# Reading a minibinder interface on the negative modulator of initiation of replication

A lysine projecting from a target helix marked this site, where it met an aspartate on the third strand of an 87-residue minibinder. The target was the negative modulator of initiation of replication. All structures and binding effects described here came from computation, not measurement.

Target sequence: MKTIEIDDELYQYIASQTLHIGESASSILRRLLAIRSKDDTNQRSSTNHQKNDSSSLLTLVKSDNFLAEKKLVNRFLTILSTLYLCDKSMFSVAAASLHGSKRRYLAKDEETLLKSGKNTKPKSIPNTPYMVVTNSNTARKIFIIESLMKNMDISAEIINQVKTQFVLK

Starting binder: SKKIIKKIIIEIPEDGLEEMNVTIYENGEEIDYGIYDKDELLELIDYEAEEGELYVEISSKNPYDLDELEKLFKGRKKNIKILKKNQ

Predicted starting complex, target first:
């Protein structure tokens, strides 16, 4: 059995979805995420739809235009925009669960991000309804990208390549 | 031609060393900026000083914070050059 950390808002939502007294959080999450109780790992080998979406992401981060951009903030925004366009629904769920211990990284309004920390610099993510804090340090930018990709079920191989391309000179 | 010259500008706010504004340059071009605490900054310094020269500029209105941060950097790598900036 594994544990996860979730914020109070998400915790309250999950708890509100309880249908039976004593129902486990795992049971609630499986119902909410439409995950069968006997999920097979063999189904992961048939990731053609996942690969096609991730292929677009890999093509982007390997492109000359991406690598010509020397500012990591701009690369960061480009990757986030692309993740949203790959799967808006999964991005929205992933963004809602993503936070640091002291601050929130993503929101649909600037005020939420400004209130979550004293020294935040929110910017709009192009072609999305989201804003993101841009003055996270490099390791934190990588953490945000990685966490979003993991929560969007992107394979570890693709995630590692994106992280490599993000900092590639 | 294998030398990469890196510069890090560290601005220590009045609140101290918990949320320092850091800007990173490579060969004169701004690469990134972000907020670092002391531990994160030490990791950054170690990473950026792996190859070539690393120039570190530290500014603060509080001379004690400047001295504290300089002490953390001294002796870590021989290719680190530190400049404390006048207020």
């Amino acid at each position: 059995m594994k544990t996860i950390e979730i914020d109070d808002e998400l915790y309250q939502y999950i708890a509100s979805q309880t249908l039976h007294i004593g129902e486990s959080a795992s049971s609630i999450l499986r119902r909410l995420l439409a995950i069968r109780s006997k999920d097979d790992t063999n189904q992961r080998s048939s990731t053609n739809h996942q690969k096609n979406d991730s292929s677009s992401l890999l093509t982007l981060v390997k492109s000359d235009n991406f690598l010509a951009e020397k500012k990591l903030v701009n690369r960061f925004l480009t990757i986030l925009s692309t993740l949203y366009l790959c799967d808006k629904s999964m991005f929205s769920v992933a963004a809602a669960s993503l936070h640091g211990s002291k601050r929130r990284y993503l929101a649909k309004d600037e005020e939420t991000l400004l209130k979550s920390g004293k020294n935040t610099k929110p910017k709009s993510i192009p072609n999305t309804p989201y804003m993101v804090v841009t003055n996270s340090n490099t390791a934190r930018k990588i953490f945000i990208i990685e966490s979003l990709m993991k929560n969007m079920d992107i394979s570890a191989e693709i995630i590692n390549q994106v992280k490599t391309q993000f900092v590639l000179k | 031609s294998k030398k990469i010259i890196k510069k890090i500008i560290i601005e220590i706010p009045e609140d101290g060393l918990e949320e320092m504004n850091v800007t990173i340059y490579e060969n004169g071009e701004e690469i990134d900026y972000g907020i670092y605490d002391k531990d994160e900054l030490l990791e950054l310094i170690d990473y950026e000083a792996e190859e070539g020269e690393l120039y570190v500029e530290i500014s603060s209105k509080n001379p004690y914070d400047l001295d504290e941060l300089e002490k953390l950097f001294k002796g870590r790598k021989k290719n680190i050059k530190i400049l404390k900036k006048n207020q």

That lysine was K141, and its partner was the binder's D32. On either side, the binder's I31 and I35 made backbone-to-backbone hydrogen bonds with the target's L72 and N135, respectively. Each trial edited the working design, meaning the best binder so far, and was compared with it.

## The third strand and the polar contacts around it

Trial 1 made N21T/D32S, a variant predicted to bind far less avidly than the working design. In the starting binder, N21 on the second strand hydrogen-bonded to target N119, while D32 lay against target L72, hydrogen-bonded to T138 and paired with K141. The variant could not be placed reliably. Losing the aspartate's charge was a plausible cause, but the edits were not separated.

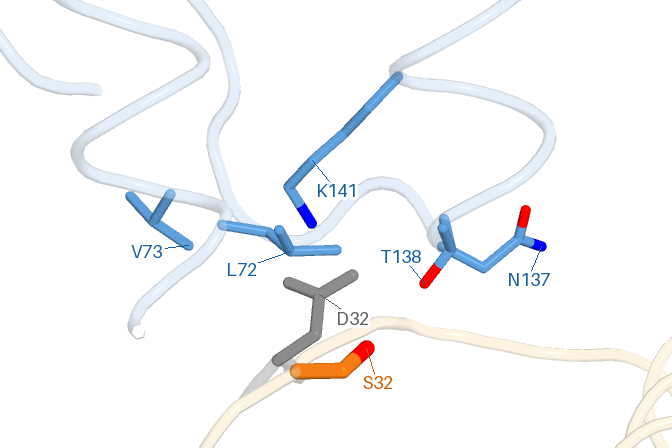
D32S is overlaid on the earlier pose, with the old side chain gray, the new one orange and target residues, including L72, T138 and K141, blue. The close-ups each come from a single predicted structure, whose polar contacts are dashed; the text goes by what most predictions agree on, which may be fewer bonds.

After D15Q/E40V in trial 2, predicted binding deteriorated sharply. The binder's loop residue D15 had formed a salt bridge with target K118, and E40, in its first helix, had hydrogen-bonded to target N137. No dependable complex emerged. Glutamine lacks the charge and valine has no side-chain hydrogen bonding, so either edit could have contributed.

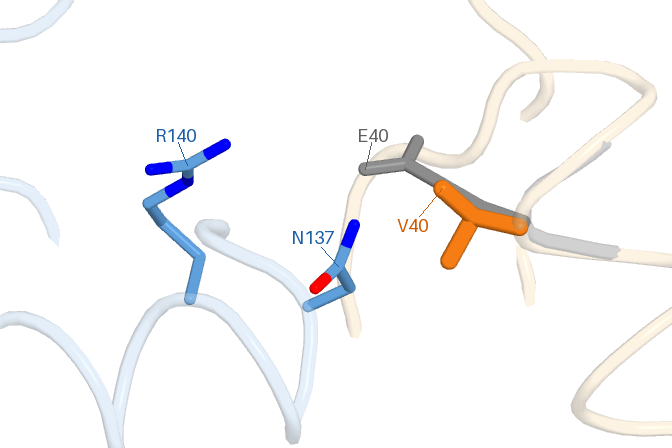
E40V is shown on the earlier pose beside target N137 and R140.

In trial 3, the binder with E30I was a much weaker predicted hit than the working design. E30, on the third strand, had only grazed target K70 and K71, yet the variant had no convincing placement. Such light contact did not explain the loss, although longer-range attraction between glutamate and the lysines may have mattered.

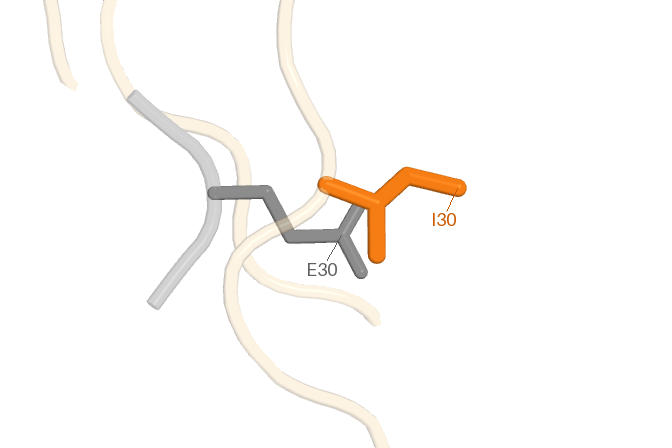
E30I is shown with no target residue near enough to be drawn.

Introduced in trial 4, D32Y/Y33Q greatly loosened modelled binding. Next to D32 on the binder's strand, Y33 had rested against target V73 and N135, hydrogen-bonded to T134 and used its backbone to bond with K141. The new contacts could not be established. The pair removed both an acid and a fitted aromatic ring, and neither edit could be blamed alone.

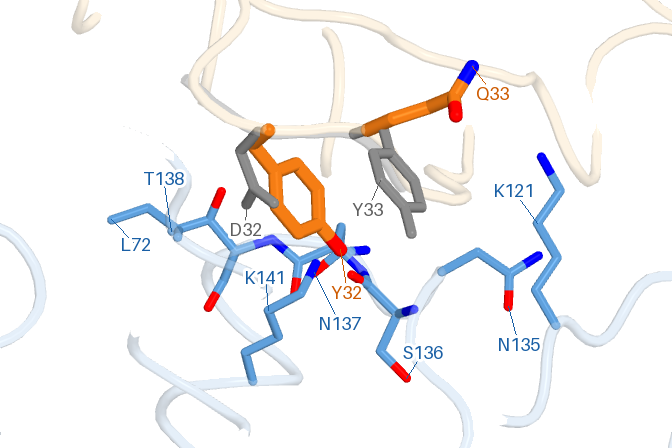
D32Y/Y33Q is overlaid on the earlier pose among target residues including L72, N135, T138 and K141.

Trial 5's E30M was predicted to be highly detrimental to binding. The binder's methionine settled against target K71, which glutamate had scarcely reached, but the added contact did not compensate. Both hydrophobic replacements at position 30 had now fared badly, suggesting that negative charge near target K70 and K71 was worth more than packing.

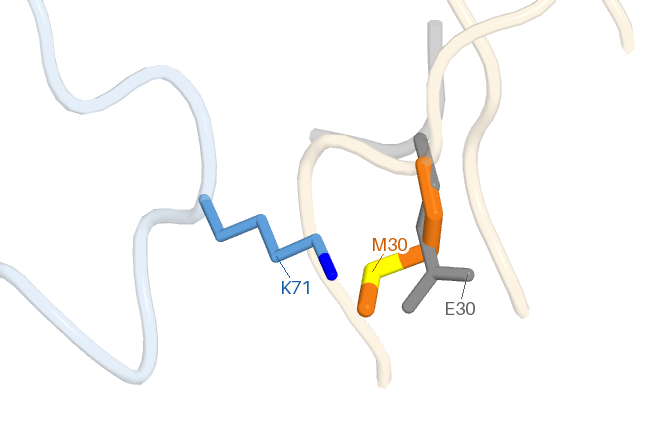
E30M is shown beside target K71.

Trial 6 evaluated E19R, and this binder was expected to bind more weakly than the working design. E19, in a binder loop, had made a salt bridge with target R103. Arginine found a hydrogen bond to the backbone of target K118 but brought its positive charge close to R103. Exchanging attraction for repulsion probably outweighed the new bond.

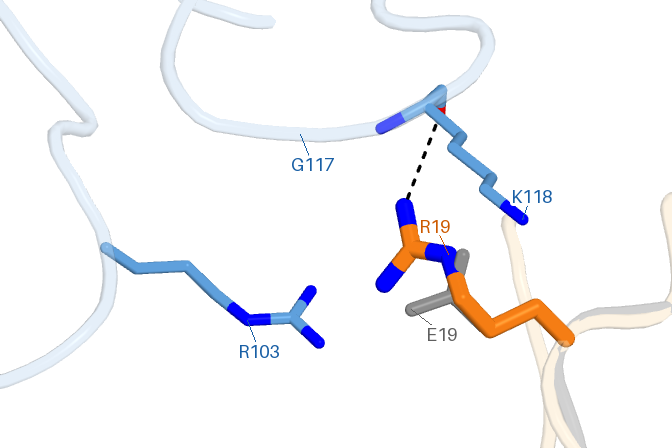
E19R is shown near target R103, G117 and K118, with the old binder laid onto the new pose.

The Y33W/Y36F variant of trial 7 was predicted to bind far less avidly. Binder Y33 had hydrogen-bonded to target T134, and Y36, farther along the strand, had leaned on target N137. Although both positions stayed aromatic, no reliable arrangement was found. Tryptophan's bulk or the loss of either hydroxyl might have been responsible.

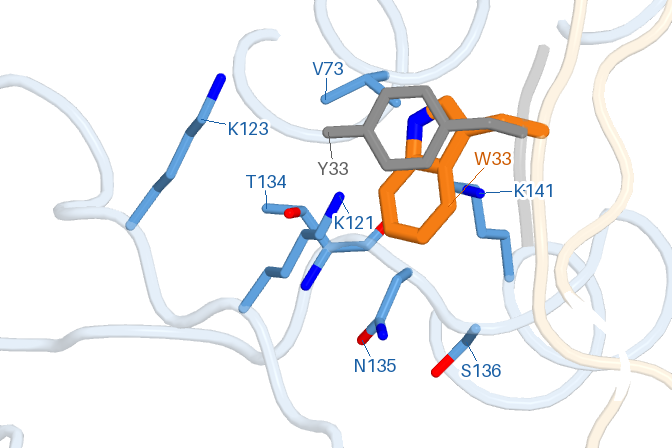
Y33W is overlaid on the earlier pose near target residues including V73, T134, N135 and K141.

Computed binding deteriorated after D32E in trial 8. The binder's glutamate kept the aspartate's packing against target L72, its hydrogen bond to T138 and its salt bridge with K141. The contacts therefore did not explain the difference. Possibly the extra methylene made the same partners harder to reach without strain.

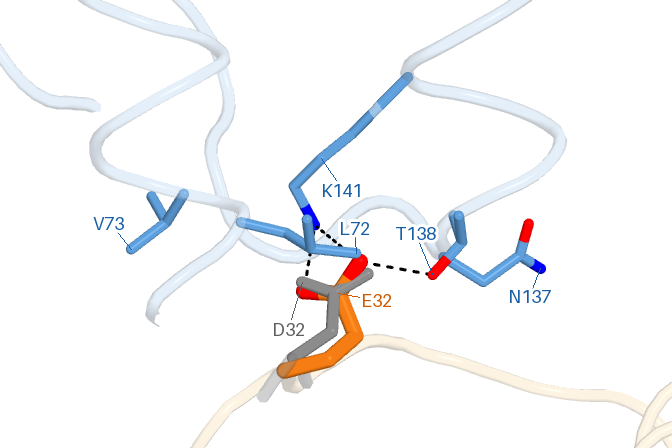
D32E is shown with target L72, V73, N137, T138 and K141.

## The strand beside target L72 and the C-terminus

In trial 9, the binder with I31Q was a weaker predicted hit than the working design, which was still the starting sequence. Glutamine preserved the backbone pairing with target L72 but lost isoleucine's packing against target K70. Lysine has a long hydrocarbon stem, which probably suited the nonpolar side chain better.

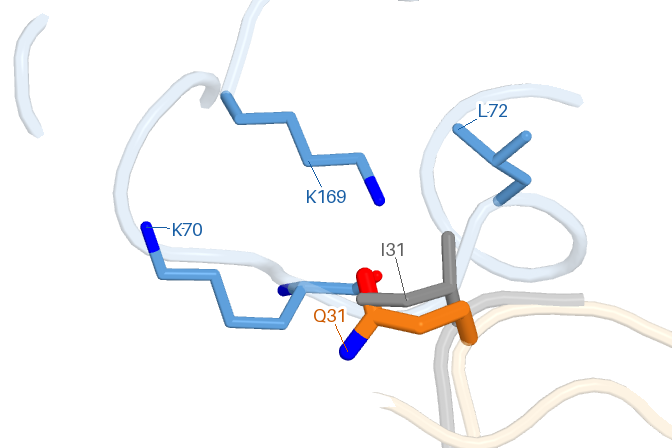
I31Q is shown with target K70, L72 and K169.

Engineered into the working design in trial 10, E29Q/I31R tightened predicted binding. Binder position 29, also on the third strand, only brushed target K70 before and after. R31 gave up the packing on K70 but kept the backbone pairing, lay against target L72 and K169, and hydrogen-bonded to the backbone of V167.

Arginine's length and hydrogen-bond donors suit a reach toward backbone carbonyls, which may have offset its closeness to the positive target residues R75 and K169. The contacts pointed toward position 31, but neither edit was tried alone. Both were carried forward.

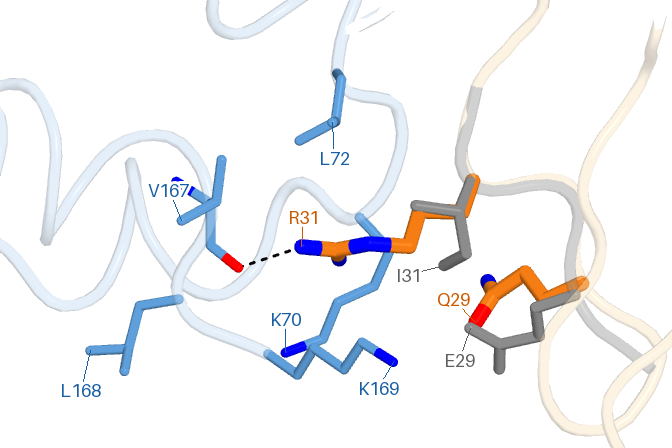
E29Q/I31R is shown with target K70, L72, V167, L168 and K169.

## The first helix and the middle of the third strand

Trial 11's Y33L/E40R was predicted to be strongly detrimental relative to the new working design. Binder Y33 had fitted against target V73, T134 and N135, and E40 had hydrogen-bonded to N137. The variant's position on the target was uncertain. Leucine lacked tyrosine's flat ring and hydroxyl, while arginine reversed a charge on the helix, and either could have hurt.

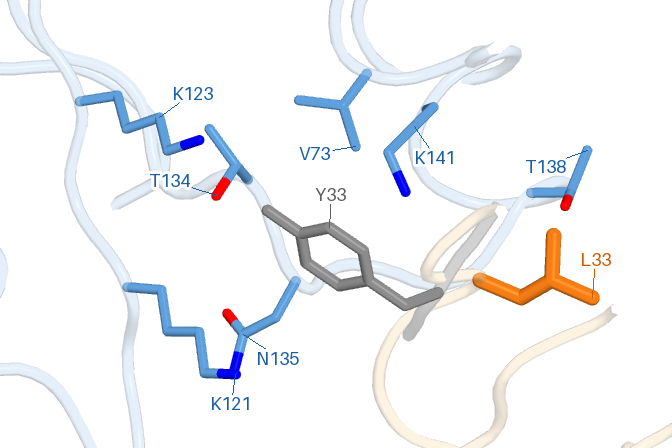
Y33L is overlaid on the earlier pose among target residues including V73, T134, N135 and K141.

After E48A in trial 12, predicted binding improved. E48, in the binder's first helix, had formed a salt bridge with target K169, whereas alanine made no lasting target contact. Elsewhere, binder I4 came to rest against K169, and R31 gained hydrogen bonds to the backbones of target K70 and L168.

Releasing the terminal lysine may have let the end of the target chain fit the binder better, so that the salt bridge had cost more than it gave. E48A joined E29Q/I31R in the working design.

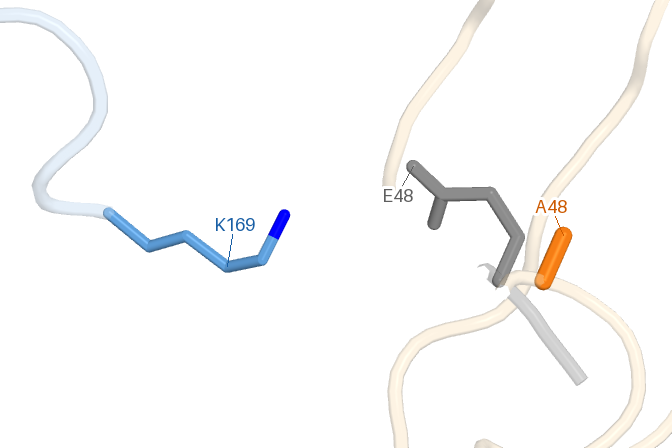
E48A is shown beside target K169.

The binder with Y36T, in trial 13, was a far weaker predicted hit. Y36 had lain against target N137, and the threonine variant gave no trustworthy complex. Threonine generally suits strands, so the likelier problem was that its short side chain could not replace the ring's broad surface.

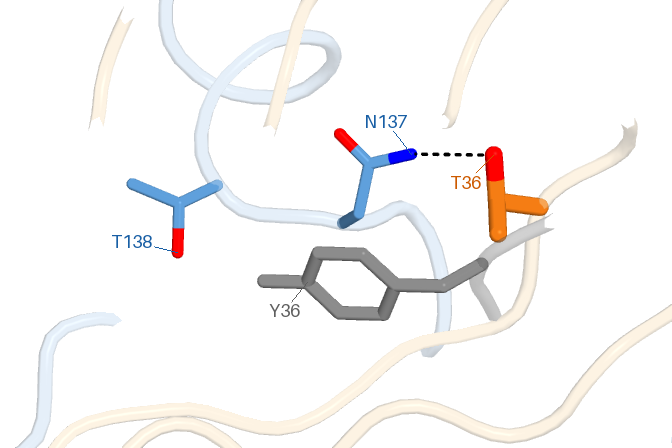
Y36T is shown with target N137 and T138.

In trial 14, D32M greatly loosened modelled binding. No reliable placement remained. Methionine might have packed against target L72, but it could not reproduce the binder aspartate's polar interactions with T138 and K141. Together with the smaller loss for glutamate, and the large losses for the pairs containing serine or tyrosine, this suggested that position 32 needed an acid, preferably a short one.

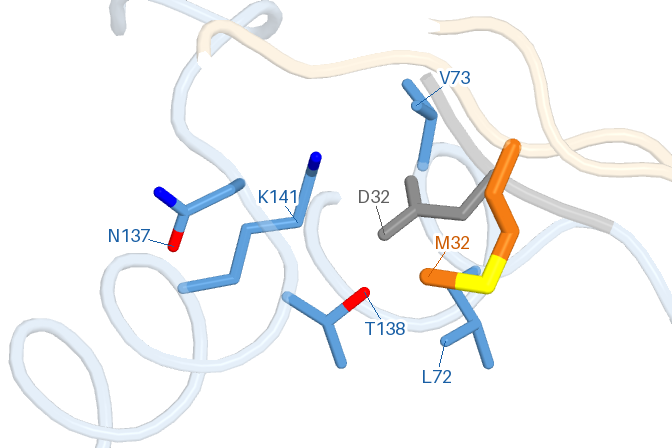
D32M is overlaid on the earlier pose near target residues including L72, T138 and K141.

## The surroundings of target K169

Trial 15's R31Y/G34Q was expected to be severely detrimental to binding. Binder R31 had hydrogen-bonded to the backbones of target K70, V167 and L168, while G34, on the same strand, had skimmed N135, S136 and N137. The variant could not be positioned with confidence. Tyrosine may have broken the arginine's network, or glutamine may have crowded the space beside glycine.

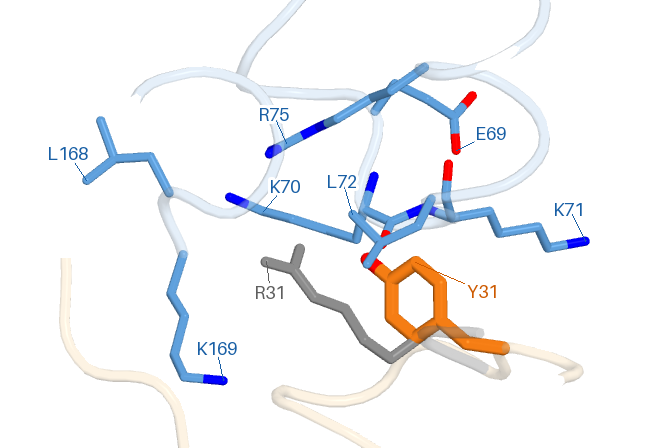
R31Y is overlaid on the earlier pose among target residues including K70, L72, R75 and K169.

Trial 16 evaluated R31E, and this binder was predicted to bind more weakly than the working design. Only the backbone pairing with target L72 survived at that position. Binder I4 also lost its contact with target K169, and I35 its packing against N119 and N135. An acid might have seemed natural near target R75 and K169, but it formed no salt bridge. Arginine's reach and hydrogen bonding apparently mattered more than matching charges.

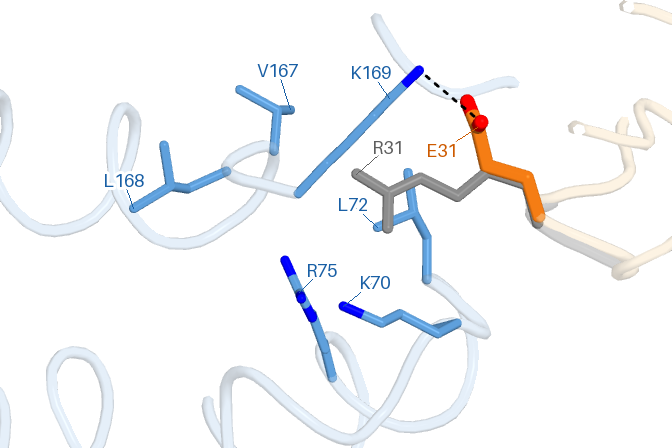
R31E is shown with target K70, L72, R75, V167, L168 and K169.

The I4S/R31Q variant of trial 17 was predicted to bind far less avidly. Serine, in a binder loop, lost isoleucine's contact with target K169, and Q31 retained only the backbone pairing with L72. Binder I35 again stopped packing against target N119 and N135. These losses resembled those after R31E, so the contacts did not explain the larger drop, and the share of each edit remained unknown.

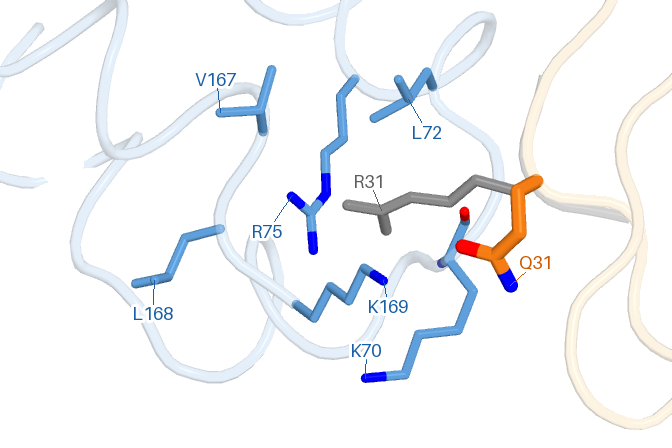
R31Q is shown among target K70, L72, R75, V167, L168 and K169.

After E26W in trial 18, computed binding remained comparable. E26, on the binder's second strand, had formed a salt bridge with target K169, and tryptophan packed against that lysine instead. Binder R31 lost both its packing and its like-charge approach to K169, and I35 lost its contact with target N119. Gains and losses seemed to balance, and the edit was not kept.

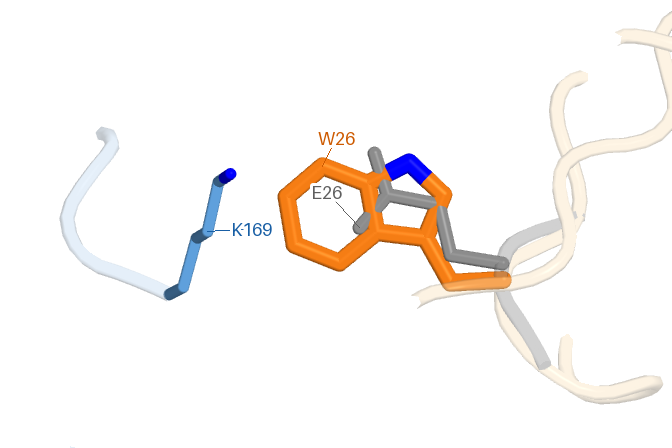
E26W is shown beside target K169.

## The whole interface

The best design overall carried E29Q/I31R/E48A. It was predicted to bind better than the starting binder, and its interface was modelled with confidence.

Final binder: SKKIIKKIIIEIPEDGLEEMNVTIYENGQERDYGIYDKDELLELIDYAAEEGELYVEISSKNPYDLDELEKLFKGRKKNIKILKKNQ

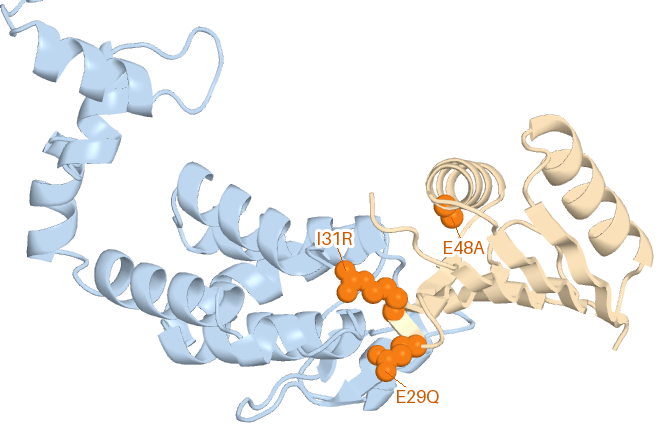
The final complex is shown with the target pale blue, the binder pale orange and the side chains that differ from the start as orange spheres.

The predictions favored a binder whose third strand carried the interface, pairing its backbone with target L72 and N135 through positions 31 and 35. Along that strand they favored arginine at 31 to reach the target's C-terminal backbone, a short acid at 32 for target T138 and K141, and tyrosine at 36 against N137. Tyrosine at 33 and glycine at 34 also looked worth keeping, though they were changed only alongside other edits.

Around the strand, the predictions favored acids at binder positions 19 and 30, although E19's salt bridge was not among the final contacts. Binder D15, N21 and E40 supplied polar partners for target K118, N119 and N137, with support only from paired edits. Near target K169, alanine was preferred to glutamate at binder position 48, I4 offered nonpolar packing, and position 26 accepted either glutamate or tryptophan.

The changes to avoid in the binder, according to these predictions, were hydrophobic replacements at 30, a positive charge at 19, glutamine or glutamate at 31, a longer or uncharged side chain at 32, and a small one at 36.